A phenylalanine on a β-strand is the only aromatic residue in this site on a Halobacterial output domain-containing protein. It belongs to a surface where aliphatic side chains mix with acidic ones, and the binder is a nanobody of 114 residues.

Target sequence: MSDGPGRSRDATPISVALPEAVAAAKGVDVLSLPPLSTEVDLEALDDLVESSGDELRISFDIRGLRIEVAGDGSVRVE

Starting nanobody: QVQLQESGGGLVQAGGSLRLSCAASGSISSDTPMGWYRQAPGKQREFVAISLLPSTVYAGSVKGRFTISRDNAKNTVYLQMNSLEPEDTAVYYCNVLIGGDKYWGQGTQVTVSA

The predicted pose of the binder on its target:
């Protein structure tokens, strides 16, 4: 898991991790989840996380869920 | 190429409010992510808020106090800053996020006096 200053280089992209976390929270298969790209720019979210240091902490709401993302790419659903 | 112009900074007492504006011109689409960072003296620039389509994303330290909004007809993003604290003192930079790169305005100074 250690990969130098590039961080997130080996981590799952937020564009992949977020849909999986949302599907898990809702108890559905990720392939049955309506696309999240209609509610948040997933590429921009990836870019924000990848270009930020490990100290980044962000939150937002999507599909009735509160999402918290850390700079290391980890996603939590509340 | 894109040009960003911030305005609305100033001096305010703790507990007060300010509204920052950032107008974008040049080659930018109305759905390009726009947001705010800030840099206090002697510190690194830190994320504040960004508009990502209908979602808005905030740094934990400002959530509940700051509100980002956008006027797509004017390609302008706003940051309403309420309940300001001296620790919010910084130069606030507008940014756009294009292809993984951040592009910046010149910054506007916000000073919150105790």
């Amino acid at each position: 898991m250690s990969d130098g200053p590039g961080r997130s280089r080996d981590a799952t992209p937020i564009s992949v991790a977020l849909p999986e976390a949302v599907a898990a929270a809702k108890g559905v298969d990720v392939l049955s989840l309506p696309p999240l790209s209609t509610e948040v720019d997933l590429e921009a979210l990836d870019d924000l996380v990848e270009s930020s240091g490990d100290e980044l902490r962000i939150s937002f709401d999507i599909r009735g869920l509160r999402i918290e993302v850390a700079g290391d790419g980890s996603v939590r659903v509340e | 190429q894109v040009q960003l112009q911030e305005s609305g900074g100033g001096l305010v007492q703790a507990g007060g409010s300010l509204r920052l504006s950032c107008a974008a011109s040049g080659s930018i689409s109305s759905d390009t992510p726009m947001g705010w960072y800030r840099q206090a003296p002697g510190k690194q620039r830190e994320f504040v808020a960004i508009s990502l389509l209908p979602s808005t994303v905030y740094a934990g330290s400002v959530k509940g106090r700051f509100t980002i909004s956008r006027d797509n007809a004017k390609n302008t993003v706003y940051l309403q800053m309420n309940s300001l604290e001296p620790e919010d003192t910084a130069v606030y930079y507008c940014n756009v996020l294009i292809g993984g790169d951040k592009y910046w305005g010149q910054g506007t100074q916000v000073t919150v006096s105790a």

Every structure and binding effect here is a computed estimate, and none has been measured. Residues are numbered sequentially along each chain, without an antibody numbering scheme.

At the start, the binder's CDR2 lies against the target's E39–V40 loop and I58–F60 strand. Framework residue F47 meets target L48, L56 and I58, while CDR1 and CDR3 reach the helix bearing target A44 and S51. Each variant is compared with the parent sequence, the best design up to that point.

## V57I

The V57I variant's affinity is estimated to be lower than that of the parent sequence. Binder V57, in CDR2, rests against target I58 and F60. Isoleucine adds just a methylene group, yet the variant cannot be placed reliably, which suggests little spare room beside this strand.

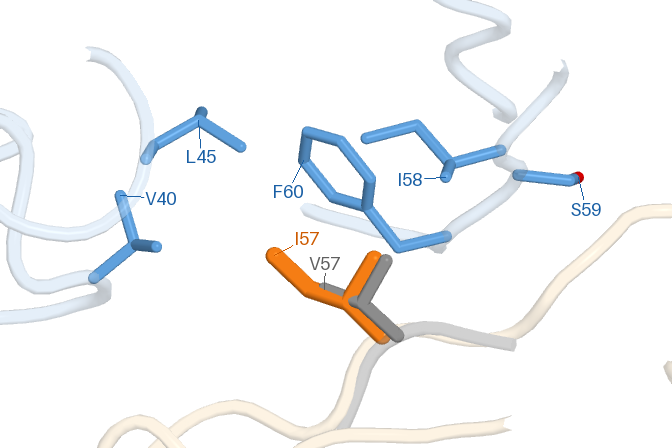
V57I near target I58, S59 and F60, with the old side chain in gray, the new one in orange and target residues in blue. Each close-up shows one of several predicted models, with close polar atoms joined by dashes; some don't hold up in repeat predictions, and the text doesn't count them.

## S55R

With S55R, the binder is expected to bind much less tightly. In CDR2, S55 hydrogen-bonds to the backbone of target E39 and touches V40. Arginine yields no dependable complex, plausibly because its long, charged side chain cannot replace a small hydroxyl held close to the target's main chain.

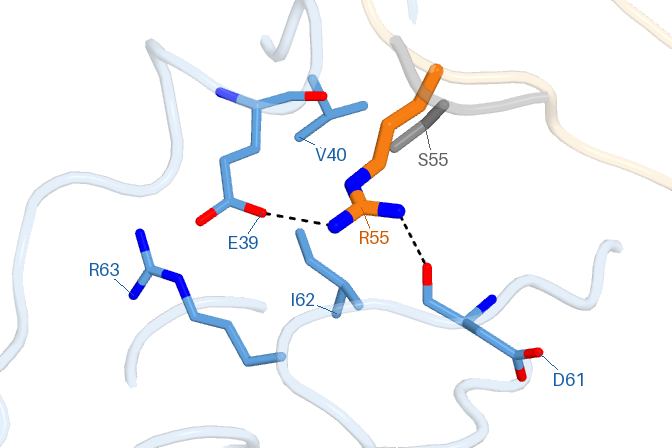
S55R with target E39, V40, D61 and I62.

## L52Y

In the prediction, L52Y renders the binder far less sticky toward the target. The CDR2 leucine sits against target V40 and L45, a nonpolar contact well suited to an aliphatic side chain. Tyrosine leaves the binding mode uncertain, and its rigid ring and hydroxyl may fit this patch poorly.

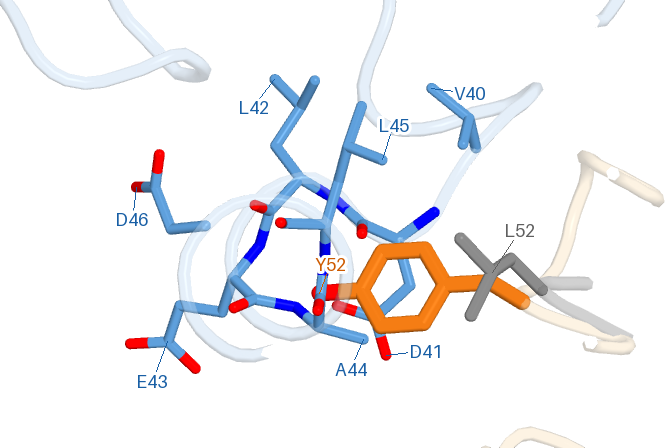
L52Y, laid onto the earlier design's pose, with target V40, D41, A44 and L45.

## L97R

The L97R variant is predicted to perform better than the parent sequence. In CDR3, L97 only leans on target A44, whereas arginine forms a salt bridge with D47 on the same helix. That charge pairing apparently outweighs the leucine's packing and the accompanying loss of contact between binder P33 and A44. L97R becomes part of the parent sequence.

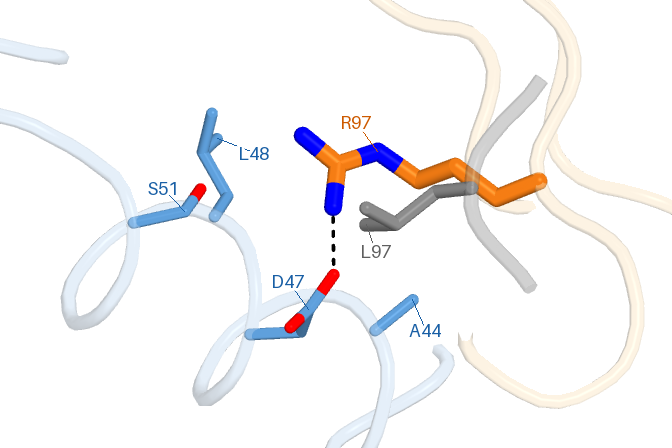
L97R with target A44, D47, L48 and S51.

## L52A

L52A probably makes a much worse binder. In the current parent, L52 touches target A44 as well as V40 and L45. Alanine gives no credible placement, presumably because a methyl group is too short to span this patch.

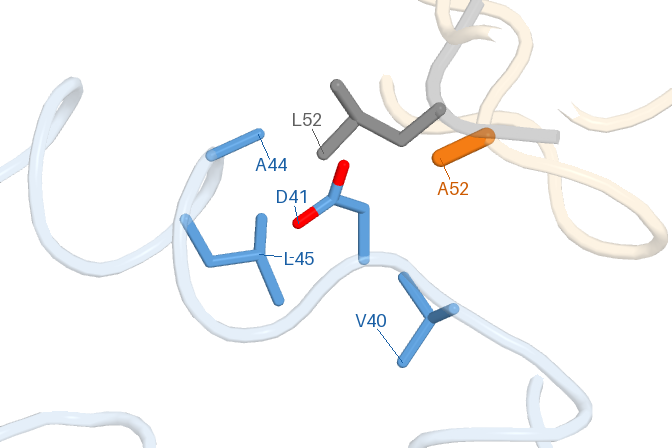
L52A with target V40, D41, A44 and L45.

## Y58E

One would expect the Y58E variant to bind far more weakly than the parent sequence. Binder Y58, in CDR2, makes a main-chain hydrogen bond with target S59, and with glutamate the complex is no longer well defined. Glutamate could in principle make the same bond, so the contacts do not explain the drop.

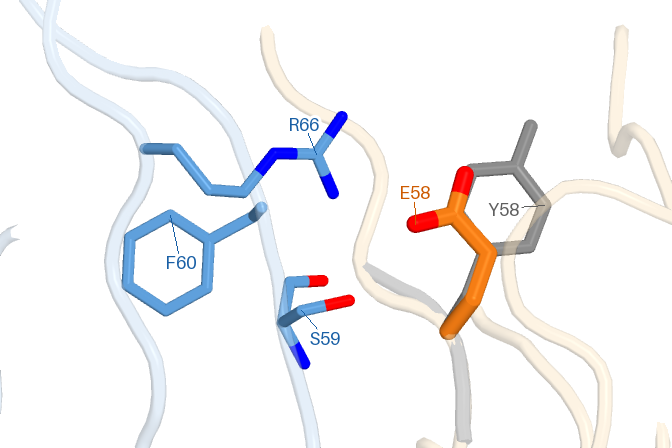
Y58E with target S59, F60 and R66.

## Y58F

The Y58F variant's affinity is estimated to be close to that of the parent sequence. The main-chain bond to target S59 survives, and the tyrosine hydroxyl appears dispensable. Taken with Y58E, this suggests that the position prefers an aromatic ring, dislikes a negative charge, or both. The parent keeps Y58.

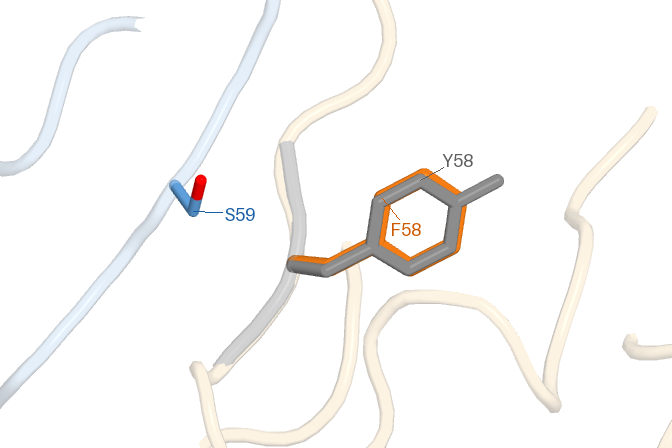
Y58F beside target S59.

## L52F

With L52F, the binder is expected to bind much less tightly. The leucine's packing against target V40, A44 and L45 gives way to an uncertain pose. Phenylalanine is hydrophobic and lacks tyrosine's hydroxyl, so ring size or shape is the likelier obstacle for both.

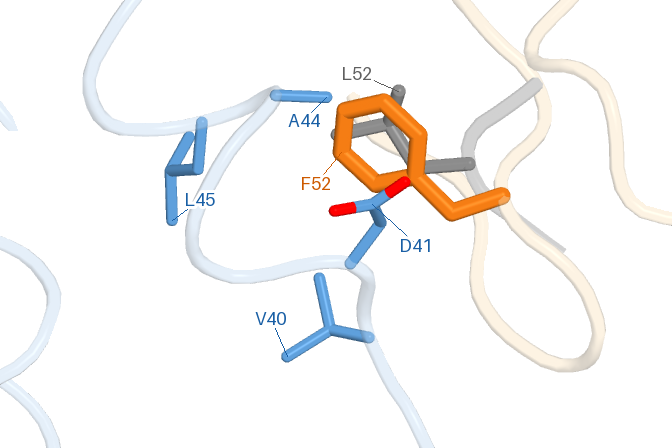
L52F with target V40, D41, A44 and L45.

## R97Y

As modelled, R97Y leaves the binder far less sticky toward the target. Tyrosine cannot reproduce the arginine's salt bridge with target D47, and no reliable arrangement emerges. Since uncharged leucine did allow a defined interface, the ring's bulk may add to the cost of losing the charge.

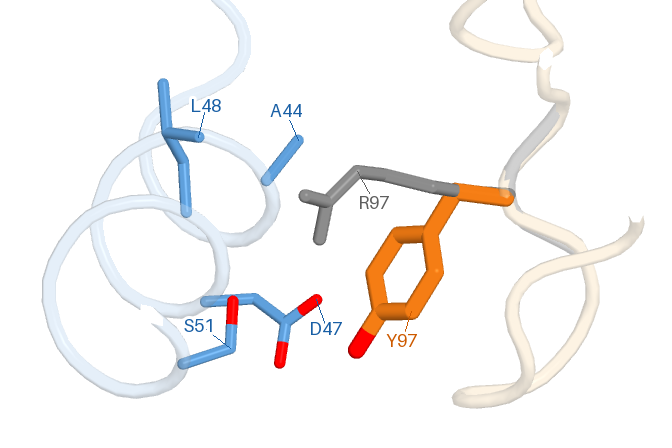
R97Y, laid onto the earlier design's pose, with target A44, D47, L48 and S51.

## L52Y alongside R97

L52Y, now made in a binder carrying R97, is predicted to perform far worse than the parent sequence. Replacing the leucine that contacts target V40, A44 and L45 again leaves no trustworthy pose. The CDR3 salt bridge does not seem to compensate for a poor fit in CDR2.

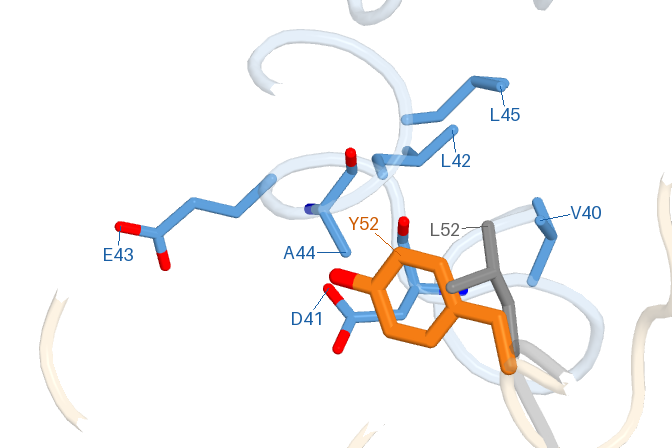
L52Y, superimposed on the earlier design's pose, with target V40, A44, L45 and their neighbors.

## S55D

S55D probably makes a much weaker binder. In this parent, S55 bonds to the backbone of target E39 through both its main chain and its hydroxyl, and it touches V40. The aspartate variant cannot be positioned with confidence. A carboxylate normally cannot donate a hydrogen bond, and nearby target E39 and D61 may repel it.

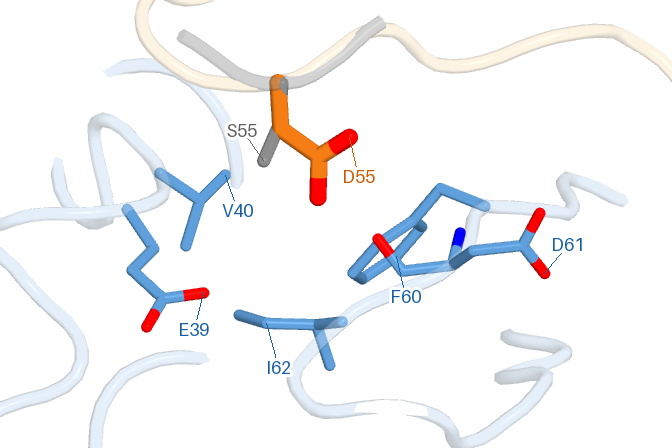
S55D, laid onto the earlier design's pose, with target E39, V40, F60 and D61.

## P54L

One would expect the P54L variant to bind more tightly than the parent sequence. The CDR2 proline rests against target E39. Leucine keeps that contact and adds a main-chain hydrogen bond to E39, while neighboring binder L53 now packs against target T38, E39 and V40.

Proline lacks an amide hydrogen and restricts the backbone, so removing it may let the loop settle closer. The gain need not come from the leucine side chain itself. P54L is carried forward with L97R.

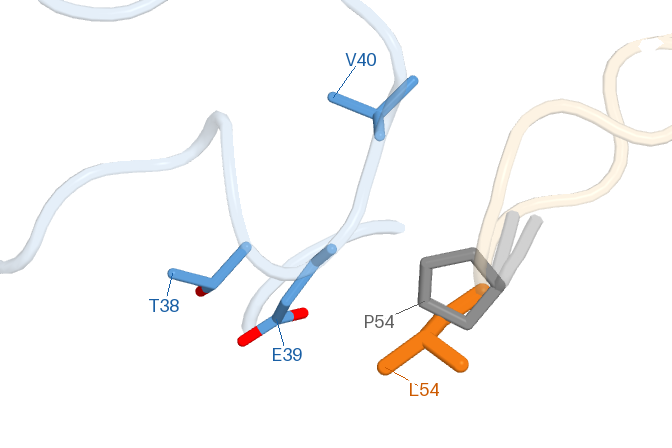
P54L with target T38, E39 and V40.

## L52G

The L52G variant's affinity is estimated to be far below that of the parent sequence. L52 now contacts target V40, D41, A44 and L45. Glycine removes the side chain and loosens the backbone, and no convincing complex results. With both smaller and aromatic replacements faring badly, leucine's size and shape appear well matched to this spot.

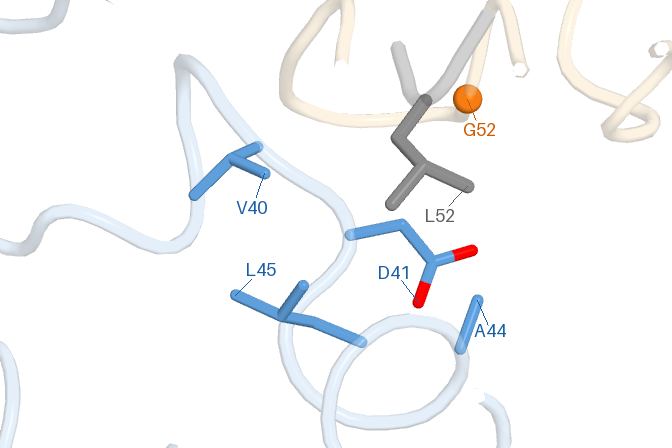
L52G, laid onto the earlier design's pose, with target V40, D41, A44 and L45.

## S55T

With S55T, the binder is expected to bind more tightly. Threonine preserves serine's hydrogen bonding to the backbone of target E39 and its contact with V40, and it also reaches F60. The added methyl group likely supplies that packing while leaving the hydroxyl in place. S55T joins the parent sequence.

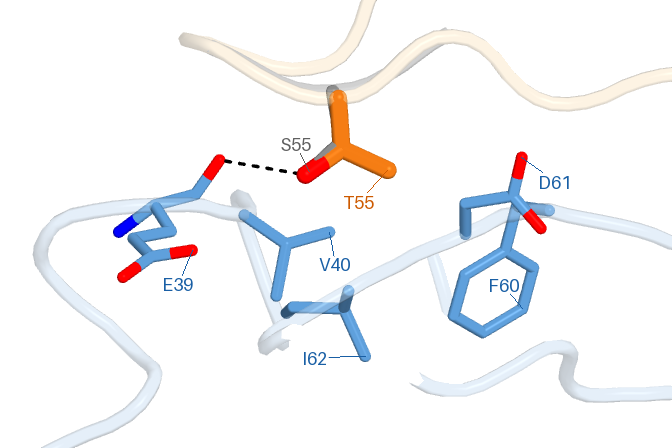
S55T with target E39, V40 and F60.

## T55L

In the prediction, T55L renders the binder less sticky toward the target. Leucine keeps the main-chain bond to target E39 and the packing on V40 and F60, and it extends to I62. Elsewhere, binder K63 gains a salt bridge with target D61. However, the side-chain hydrogen bond to the E39 backbone is gone, and it seems to be worth more than these additions.

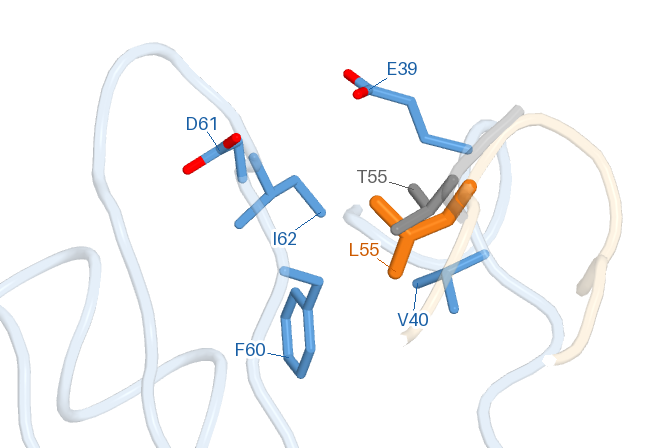
T55L with target E39, V40, F60, D61 and I62.

## T55P

The T55P variant is predicted to perform far worse than the parent sequence. Proline still touches target V40 and F60, but with neither a hydroxyl nor an amide hydrogen it loses the hydrogen bonding to E39 altogether. Binder L52 also loses contact with target A44. The drop is larger than with leucine, suggesting that the main chain matters here too.

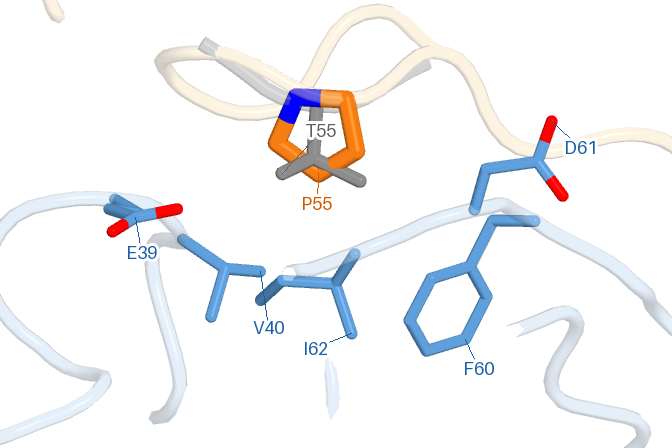
T55P with target E39, V40 and F60.

## What the target asks of a binder

The best design combines P54L/S55T/L97R. It is predicted to bind far better than the starting nanobody, with a confidently modelled interface.

Final sequence: QVQLQESGGGLVQAGGSLRLSCAASGSISSDTPMGWYRQAPGKQREFVAISLLLTTVYAGSVKGRFTISRDNAKNTVYLQMNSLEPEDTAVYYCNVRIGGDKYWGQGTQVTVSA

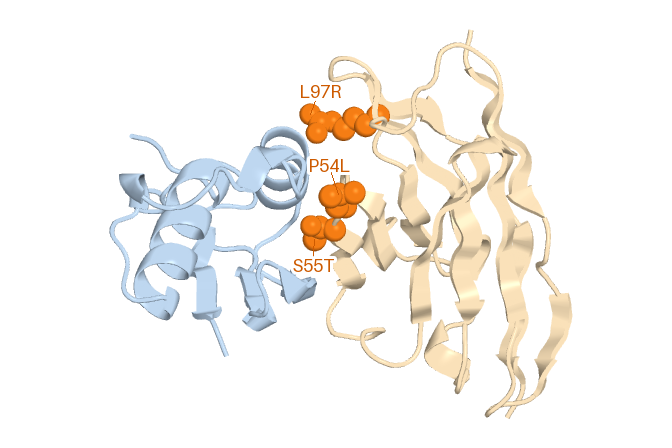
The whole final complex, with the target in pale blue, the binder in pale orange and the side chains changed by P54L/S55T/L97R as orange spheres.

The predictions favor a CDR2 that fits closely against the target's E39–V40 loop. Binder position 52 does best with leucine against target V40, A44 and L45. Position 54 benefits from leucine in place of proline, with its backbone bonding to E39. Position 55 prefers a small hydroxyl-bearing side chain, and threonine is the best tried because it appears to combine bonding to E39 with packing on F60.

Along the target's strand, the predictions favor valine at binder position 57 and either tyrosine or phenylalanine at 58, whose backbone pairs with target S59. Binder F47 adds hydrophobic packing and G60 bonds to the backbone of target R57, though neither was varied. At the helix, arginine is favored at binder position 97, where it pairs with target D47, as does binder K102 in the final model.

The computed results argue against rings or very small residues at binder position 52, isoleucine at 57, glutamate at 58 and tyrosine at 97. At 55, they disfavor charge, proline and trading the hydroxyl for more hydrophobic contact.